The target was a bacterial lactoylglutathione lyase, an enzyme that helps cells dispose of toxic methylglyoxal. The site on it comprised one face of a helix, a strand mixing hydrophobic and charged side chains, and an acidic loop.

Target sequence: MSKEINLEGYRLAHTMIRVKDLEASFNFYCKTLGMKVLRKTDYPEGKFTNAFIGYGLETESPCLELTHNWDQKEDYDKGNGWGHVCIETPDVYKACEDLEKLGVNITRKPGPMKHGTRVIAFCEDPDGYKVELNEPIKV

Starting sequence of the 93-residue minibinder: GFSFEKIAYLVDNGTPEEVAKYLIKYIKEEFGDETFEKEYKKLSKEEQKAVVKSFIKQSKNNPKIKTLREAAEIFLMVFWDFVFFGPEALKSQ

Structure prediction before any mutation:
Amino acid sequence: MSKEINLEGYRLAHTMIRVKDLEASFNFYCKTLGMKVLRKTDYPEGKFTNAFIGYGLETESPCLELTHNWDQKEDYDKGNGWGHVCIETPDVYKACEDLEKLGVNITRKPGPMKHGTRVIAFCEDPDGYKVELNEPIKV
Amino acid sequence: GFSFEKIAYLVDNGTPEEVAKYLIKYIKEEFGDETFEKEYKKLSKEEQKAVVKSFIKQSKNNPKIKTLREAAEIFLMVFWDFVFFGPEALKSQ
């Protein structure tokens, strides 16, 4: 008999980032980029808030977990190992145009990857986390 | 206990208050979200009713809702959308 783990039901549920200002993060991801706040819970004993945001239901779609420590006054040190999260959008050029009009920092202008045809771009969230904008995967 | 059939019945036949009461109890007991009810109670009675009516409208038009957990997630999403973006969030539902 195989000794392999039964993996039925496994899925990537969320990625967590720590944010200095939860309202700023909501404005960026929700107001500007169209995510919804799926759940928000205060933990007074630990002096932090968790919020889950995304484009679909928590049970159906991966989401982003925002952790706000109430006493955090300094920018987080993200180190040299962090990359980005990626948001698919139907038209990366249009999305960047719209985001620039709203004051979002576009750190890589939209264009195809060097050895591919998928259009990508990068912007920054309020904490300086990089966000990739990418064309949908074609099926 | 809790069931999708009960919330479906309440959406079709109950008052907004009955719908909200059921979902709030479920969120507290099954999600483990101890703070949501406190946040909900910060709304006026008129605001509470508007949020719940928007949820009812969305749940009747959403064939993807097949479980009580999904219904509760929609309710939370409608509530937080109202809290962060105001009453206009309810008009385009």
């Amino acid at each position: 008999m195989s000794k392999e783990i039964n993996l039925e039901g496994y899925r990537l549920a969320h990625t967590m980032i720590r944010v200095k200002d939860l309202e700023a993060s909501f404005n960026f991801y929700c107001k500007t980029l169209g995510m919804k706040v799926l759940r928000k819970t205060d933990y007074p004993e630990g002096k932090f808030t968790n919020a889950f945001i995304g484009y679909g239901l928590e049970t159906e779609s991966p989401c982003l977990e925002l952790t706000h420590n109430w006493d955090q006054k300094e920018d987080y040190d993200k180190g040299n190992g962090w990359g980005h999260v990626c948001i698919e959008t139907p038209d990366v050029y249009k999305a960047c145009e719209d985001l620039e009009k709203l004051g979002v920092n576009i750190t890589r202008k939209p264009g195809p990857m060097k050895h591919g045809t998928r259009v990508i771009a990068f912007c920054e969230d309020p904490d300086g986390y990089k966000v990739e904008l990418n064309e949908p995967i074609k099926v | 206990g809790f069931s999708f059939e009960k919330i479906a019945y309440l959406v079709d036949n109950g008052t907004p208050e009955e719908v909200a009461k059921y979902l709030i109890k479920y969120i507290k007991e099954e999600f483990g979200d101890e703070t949501f009810e406190k946040e909900y109670k910060k709304l006026s009675k008129e605001e509470q009713k508007a949020v719940v009516k928007s949820f009812i409208k969305q749940s009747k038009n959403n064939p993807k809702i097949k479980t009580l957990r999904e219904a509760a997630e929609i309710f939370l999403m409608v509530f937080w959308d109202f809290v962060f973006f105001g009453p206009e969030a309810l008009k385009s539902q």

Every structure and outcome described here was computed, and none was measured. Each variant was made from, and compared with, the best design up to that point, called the baseline. Mutations always refer to the binder, which began with its fifth helix supplying most of the interface.

The first variant combined D33L, E73L and L76A. The binder's Glu73 had lain against target Leu57, Glu58 and Thr59, hydrogen bonding to the backbone there and to Thr59. Asp33 had grazed target Lys40 and Thr41, and Leu76 had grazed target Val37 and Leu38. Predicted affinity fell sharply, and the binder could not be placed reliably. Leucine cannot make the hydrogen bonds of Glu73, a plausible cause, although the three mutations could not be separated.

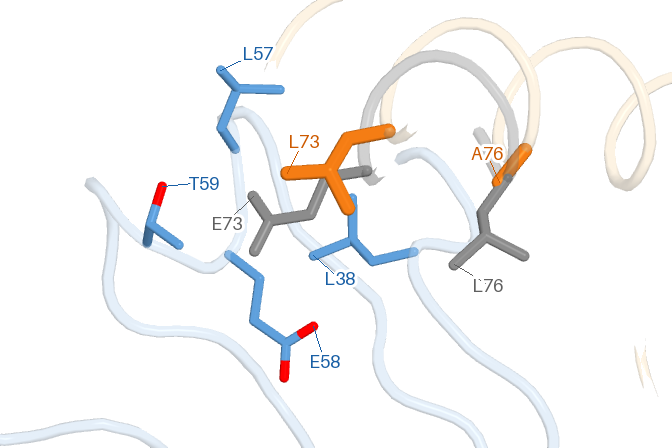
E73L and L76A near target Leu38, Leu57, Glu58 and Thr59, with old side chains gray, new ones orange and target residues blue. Here and below, any dashes link polar atoms that lie close in one sampled model; a bond that most other predictions lack is treated as absent in the text.

M77Y replaced a fifth-helix methionine that rested on Lys36 and Leu38 of the target strand. This variant was predicted to bind far more weakly, and no dependable complex emerged. Methionine is slender and flexible, so the likely difficulty was fitting a broad, rigid ring into the same space.

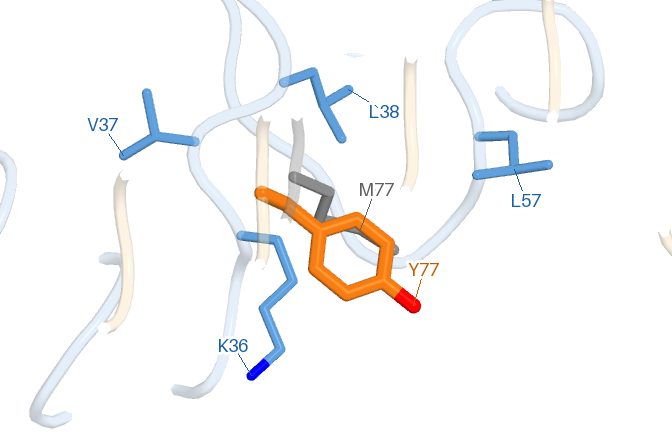
M77Y beside target Lys36, Val37, Leu38 and Leu57.

D33Y, E73H and L76F put rings in place of Glu73, with its hydrogen bonds to the target loop, and of Asp33 and Leu76, with their faint strand contacts. The result was a large fall in predicted affinity. With the binding geometry uncertain, the cause could only be inferred: histidine may have failed to reproduce the glutamate's bonds, or the rings may have crowded the interface.

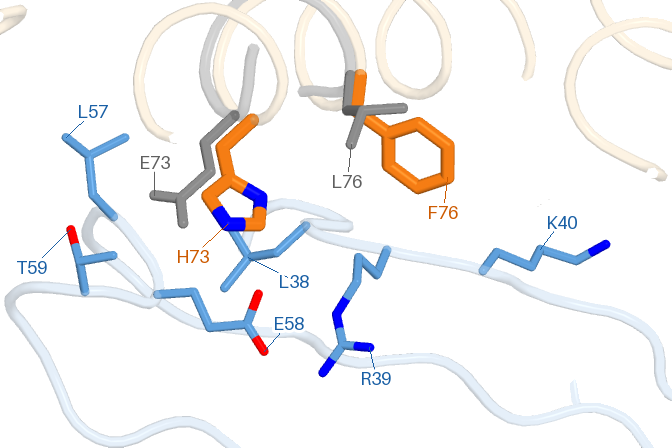
E73H and L76F with target Leu38 to Lys40 and Leu57 to Thr59.

L76Y, M77R and F85V all lay in the fifth helix. Leu76 had skimmed the target strand, Met77 had covered its Lys36 and Leu38, and Phe85 had met Cys30 and Lys31 of the target helix. Predicted affinity fell steeply, leaving no trustworthy model of the contacts. Arginine would have brought positive charge near target Lys36, and valine offers much less surface than phenylalanine, so several penalties may have combined.

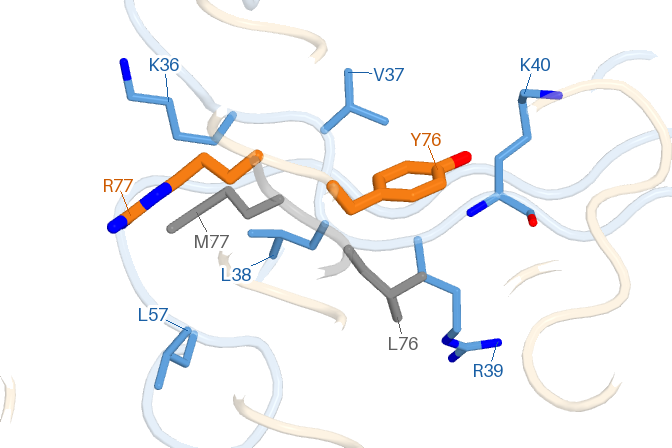
M77R and L76Y alongside target Lys36 to Lys40 and Leu57.

K64Y and W80D changed a loop lysine that had no consistent partner and a tryptophan that lay across target Val37 and Lys40. The variant was predicted to bind much more weakly, and its position on the target was unresolved. Suspicion fell mainly on W80D, since a small charged group is a poor replacement for a broad ring covering nonpolar atoms.

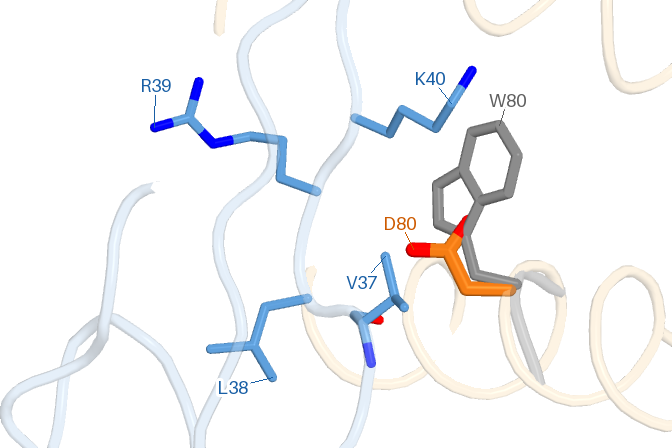
W80D, overlaid on the baseline's bound position, with target Val37, Leu38, Arg39 and Lys40.

E70K was paired with W80Y. The binder's Glu70 had touched target Leu57 while sitting close to the similarly charged Glu60, and Trp80 had covered target Val37 and Lys40. Predicted affinity rose, and this variant became the baseline. Lys70 kept the Leu57 contact and formed a salt bridge with target Glu60. Tyr80 contacted target Val37, Arg39 and Lys40 and hydrogen bonded to the Lys40 backbone, while binder Glu73 lost its bond to the backbone of target Glu58. Turning repulsion into attraction was a likely source of the gain, though neither mutation was tested alone.

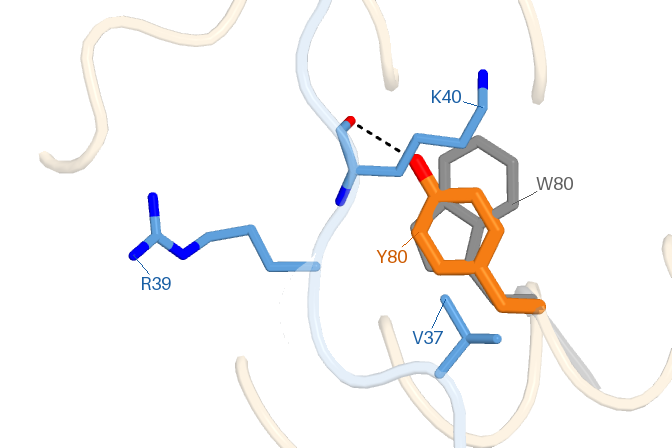
W80Y against target Val37, Arg39 and Lys40.

In the variant with L76V, F85Q and Q93W, the main contact at stake was that of Phe85 with target Cys30 and Lys31. Leu76 had only brushed target Val37 and Leu38, and the terminal Gln93 target Lys36. Predicted affinity was essentially unchanged, so the baseline stayed. Trp93 settled against Lys36, but Val76 and Gln85 made only light contacts. Binder Phe31 and Tyr80 left target Arg39, and Glu73 lost its bond to the backbone of target Thr59. Gains and losses may have cancelled.

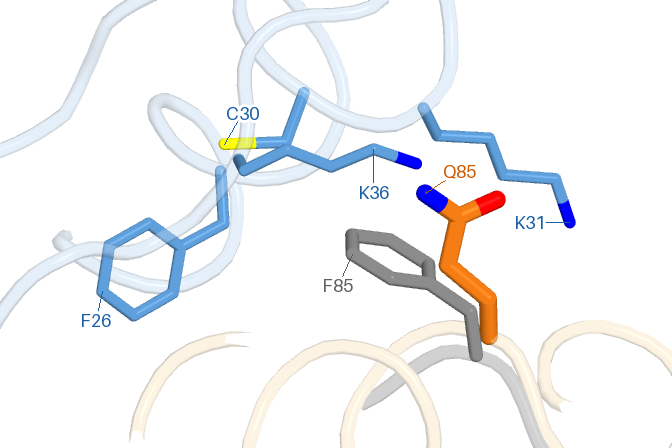
F85Q among target Phe26, Cys30, Lys31 and Lys36.

D81N neutralized a fifth-helix aspartate that formed a salt bridge with target Lys36. The variant was predicted to bind more tightly, and D81N joined E70K and W80Y in the baseline. Asn81 still touched Lys36 and now also met target Val37, hydrogen bonding to its backbone. Binder Phe85 gained contact with target Phe26, while Phe84 lost target Val37. An amide can donate a hydrogen bond where a carboxylate cannot, and this backbone bond was probably worth more than the salt bridge.

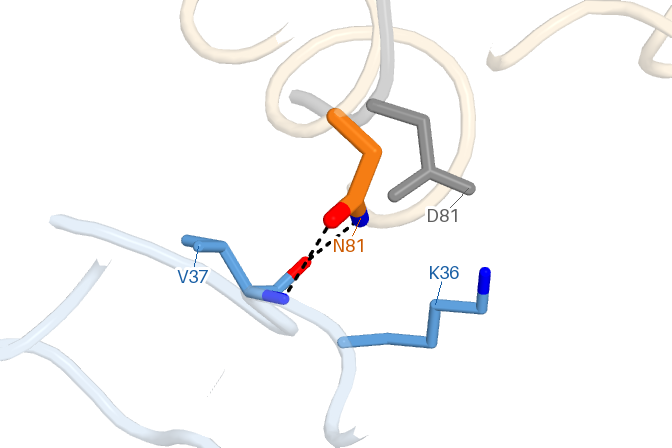
D81N next to target Lys36 and Val37.

R69N, Y80D and N81F came next. Arg69 had only marginal contact with target Glu58 and Thr59, whereas Tyr80 and Asn81 bonded to the target backbone at Lys40 and Val37, respectively. Predicted affinity fell a long way, and no credible bound arrangement was found. Removing both hydrogen bond donors, along with the ring at position 80, probably undid the grip on the strand.

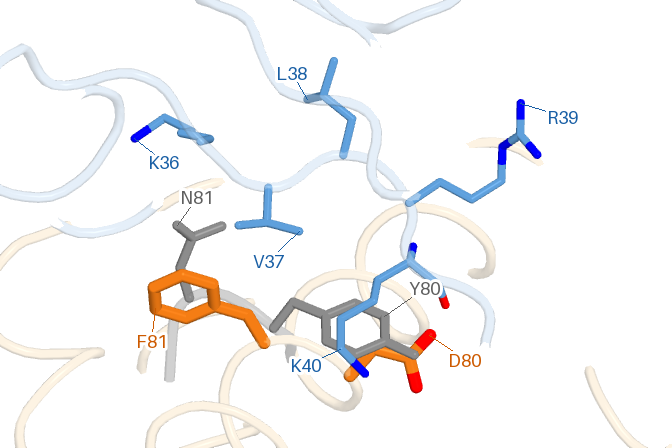
Y80D and N81F along target Lys36 to Lys40.

E73L and L76R replaced the glutamate that touched target Leu57 and bonded to Thr59, and the leucine that lightly met target Leu38 and Arg39. Much weaker binding was predicted. Leu73 retained only the Leu57 contact. Arg76 made a salt bridge with target Glu58 but also pressed against the positive Arg39. Elsewhere, binder Phe31 left Arg39, Thr35 lost a bond to the backbone of target Asp42, and Lys70 no longer rested on target Glu60. The new bridge apparently could not offset the repulsion and lost bonds.

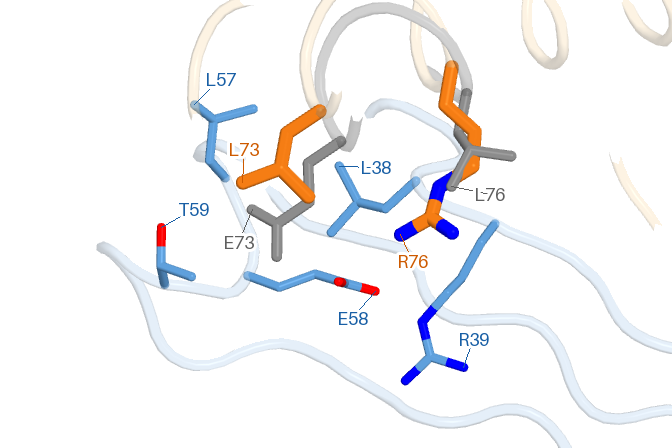
E73L and L76R with target Leu38, Arg39 and Leu57 to Thr59.

F84L shrank a fifth-helix side chain that lay among target Glu23, Phe26 and Lys40, between helix and strand. Predicted affinity fell. Leu84 kept Phe26 and reached target Val37 but gave up Glu23 and Lys40, which suggested that the flat ring spanned this spot better.

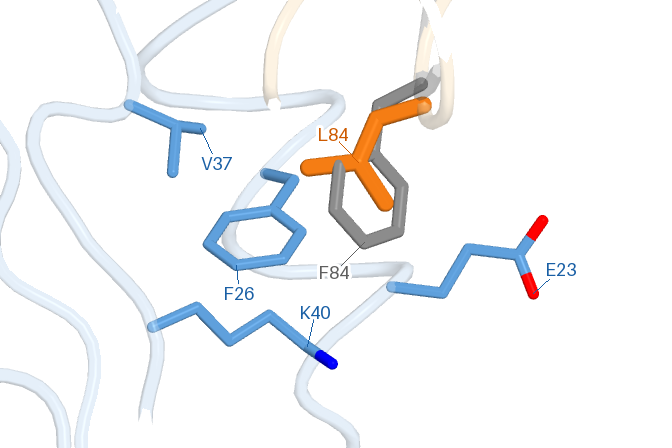
F84L amid target Glu23, Phe26, Val37 and Lys40.

R69K, M77Q and F84Y altered the arginine at the fringe of the target loop, the methionine on target Lys36 and Leu38, and the phenylalanine on target Glu23, Phe26 and Lys40. This combination was predicted to bind more weakly. Gln77 and Tyr84 kept the same partners and Lys69 leaned on target Thr59, so the contacts did not explain the loss. Burying more polar groups may have carried a cost.

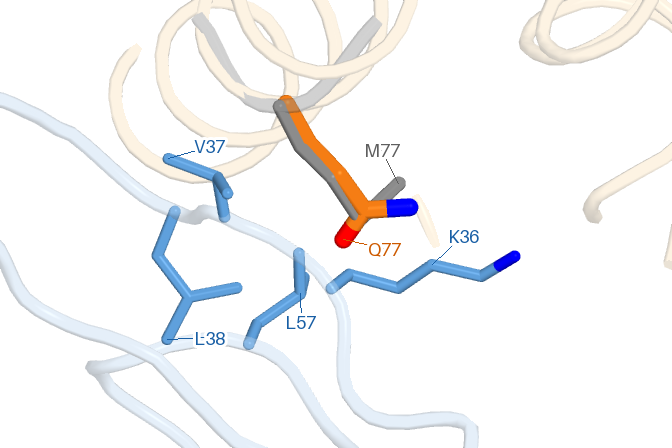
M77Q near target Lys36, Val37, Leu38 and Leu57.

L76D introduced a negative charge where leucine had made glancing contact with target Leu38 and Arg39. A fall in predicted affinity followed. Asp76 lay against Arg39 without forming a salt bridge, binder Phe31 lost its contact with that arginine, and Thr35 gained one with target Asp42. Aspartate is costly to shield from water and is a poor helix former, and either could have contributed.

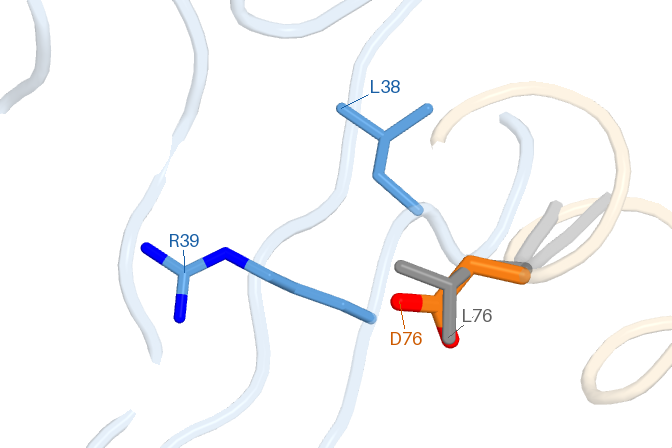
L76D beside target Leu38 and Arg39.

F31M, D33N and N81M were made together. Phe31, in the second helix, had rested on target Arg39, Asp33 had brushed target Lys40 and Thr41, and Asn81 had bonded to the backbone of target Val37. Predicted affinity fell greatly. Met81 still touched target Lys36 and Val37 but lacked the hydrogen bond. Met31 and Asn33 had no lasting partners, and binder Thr35 lost its hold on target Thr41 and Asp42. The interface seemed to have loosened at both ends of the strand.

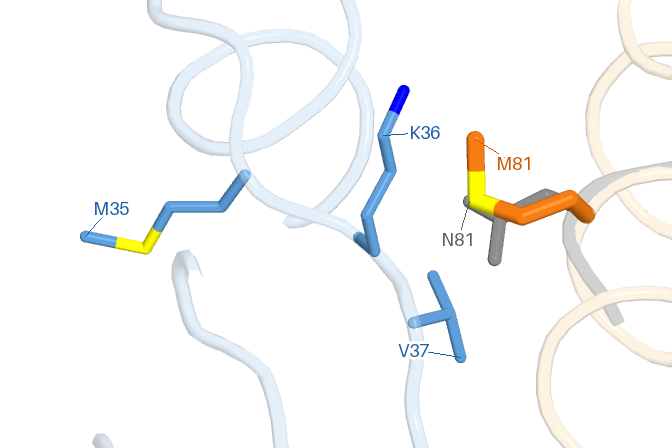
N81M with target Met35, Lys36 and Val37.

F84W enlarged the ring that contacted target Glu23, Phe26 and Lys40. The variant was predicted to bind more weakly. Trp84 held the first two but lost Lys40, which formed a salt bridge with binder Glu39 instead. Since leucine had also fared worse, the site appeared to prefer the particular size and shape of phenylalanine.

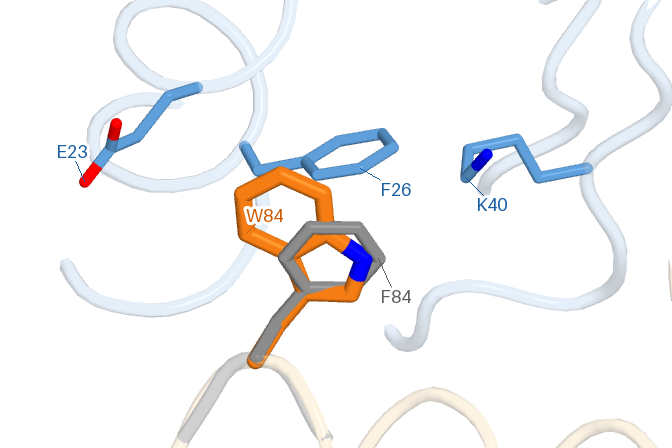
F84W near target Glu23, Phe26 and Lys40.

F31Q, E73N and M77Y changed the binder residues that met target Arg39, target Leu57 and Thr59, and target Lys36 and Leu38, respectively. Predicted affinity fell drastically, and the complex could not be modelled with confidence. M77Y had been very damaging alone and may have sufficed here, so little could be concluded about the other two mutations.

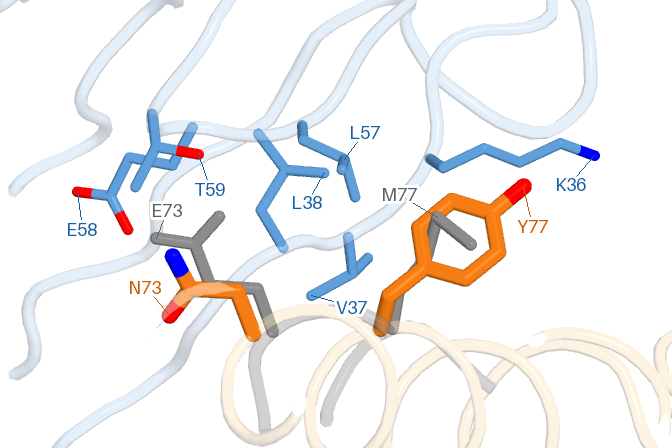
E73N and M77Y with target Lys36 to Leu38 and Leu57 to Thr59.

F31L, Y80F and F85G involved three aromatic residues. Phe31 had touched target Arg39, Tyr80 had covered the target strand and bonded to its Lys40 backbone, and Phe85 had met target Phe26, Cys30 and Lys31. The prediction was for far weaker binding, with no well-defined placement. Y80F removed a bonding hydroxyl, and F31L a ring. Glutamine had been tolerated at position 85 in one combination, but glycine removes the side chain entirely and may also have destabilized the helix.

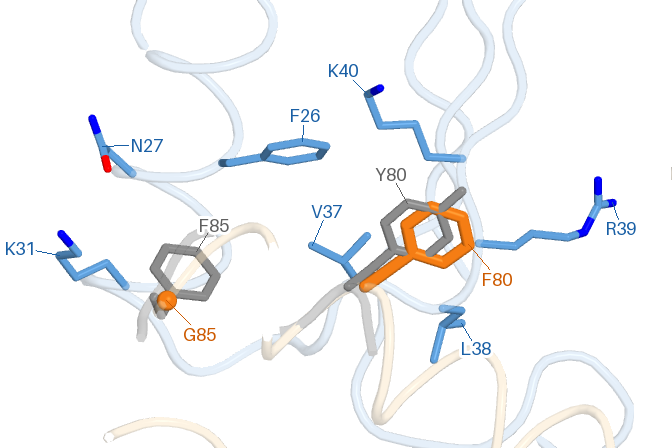
Y80F and F85G with target Phe26, Asn27, Lys31 and Val37 to Lys40.

I74L, L76N and Y80W changed the isoleucine resting on target Leu57, the leucine skimming target Leu38 and Arg39, and the tyrosine bonded to the backbone of target Lys40. Predicted affinity rose, making this variant the baseline. Asn76 lay against Arg39, which binder Phe31 no longer touched, and Leu74 only just reached Leu57. The restored Trp80 covered target Val37, Arg39 and Lys40 without the tyrosine's hydrogen bond, while Glu73 regained its bond to the backbone of target Glu58. A broader ring and a neutral polar neighbour for Arg39 may have helped, but no single mutation could be credited.

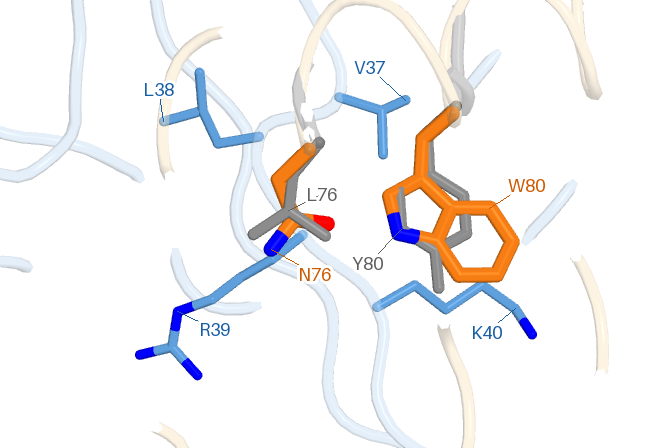
Y80W and L76N against target Val37, Leu38, Arg39 and Lys40.

That variant was the best overall. It differed from the start by E70K, I74L, L76N and D81N, had a confidently modelled interface, and was predicted to bind far more tightly than the starting design.

Final sequence: GFSFEKIAYLVDNGTPEEVAKYLIKYIKEEFGDETFEKEYKKLSKEEQKAVVKSFIKQSKNNPKIKTLRKAAELFNMVFWNFVFFGPEALKSQ

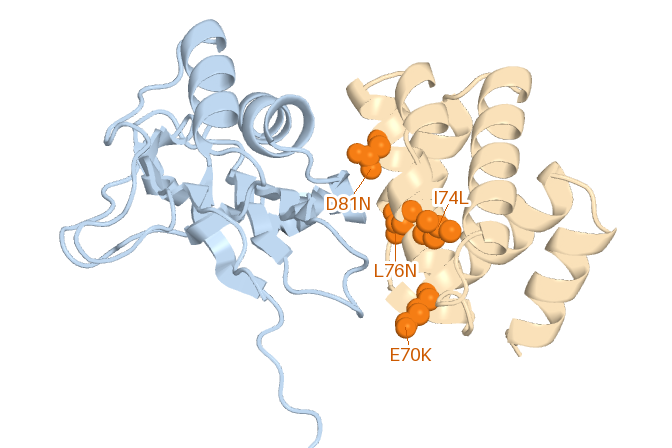
The whole final complex, with the target pale blue, the binder pale orange and side chains that differ from the start as orange spheres.

Taken together, the predictions favored a binder whose fifth helix engaged the target's loop, strand and helix at once. At the loop, they favored a positive residue at binder position 70, facing target Glu60, and glutamate at 73, hydrogen bonding to target Thr59 and the Glu58 backbone despite the negative charge nearby. Along the strand, they favored a flexible, nonpolar methionine at 77 on target Lys36 and Leu38, tryptophan or tyrosine at 80 across target Val37, Arg39 and Lys40, and asparagine at 81 bonded to the Val37 backbone. A neutral amide at 76 appeared to suit target Arg39, though it was never tested alone, and binder Asp33 and Thr35 added hydrogen bonds to target Thr41 and Asp42. At the target helix, phenylalanine was preferred at 84, with a second at 85 covering target Phe26 and Cys30.

Single mutations argued against tyrosine at 77, aspartate at 76, and leucine or tryptophan at 84. With less certainty, because the evidence came from combinations, the predictions also disfavored replacing Glu73, putting aspartate at 80, making 81 hydrophobic, and cutting 85 down to valine or glycine.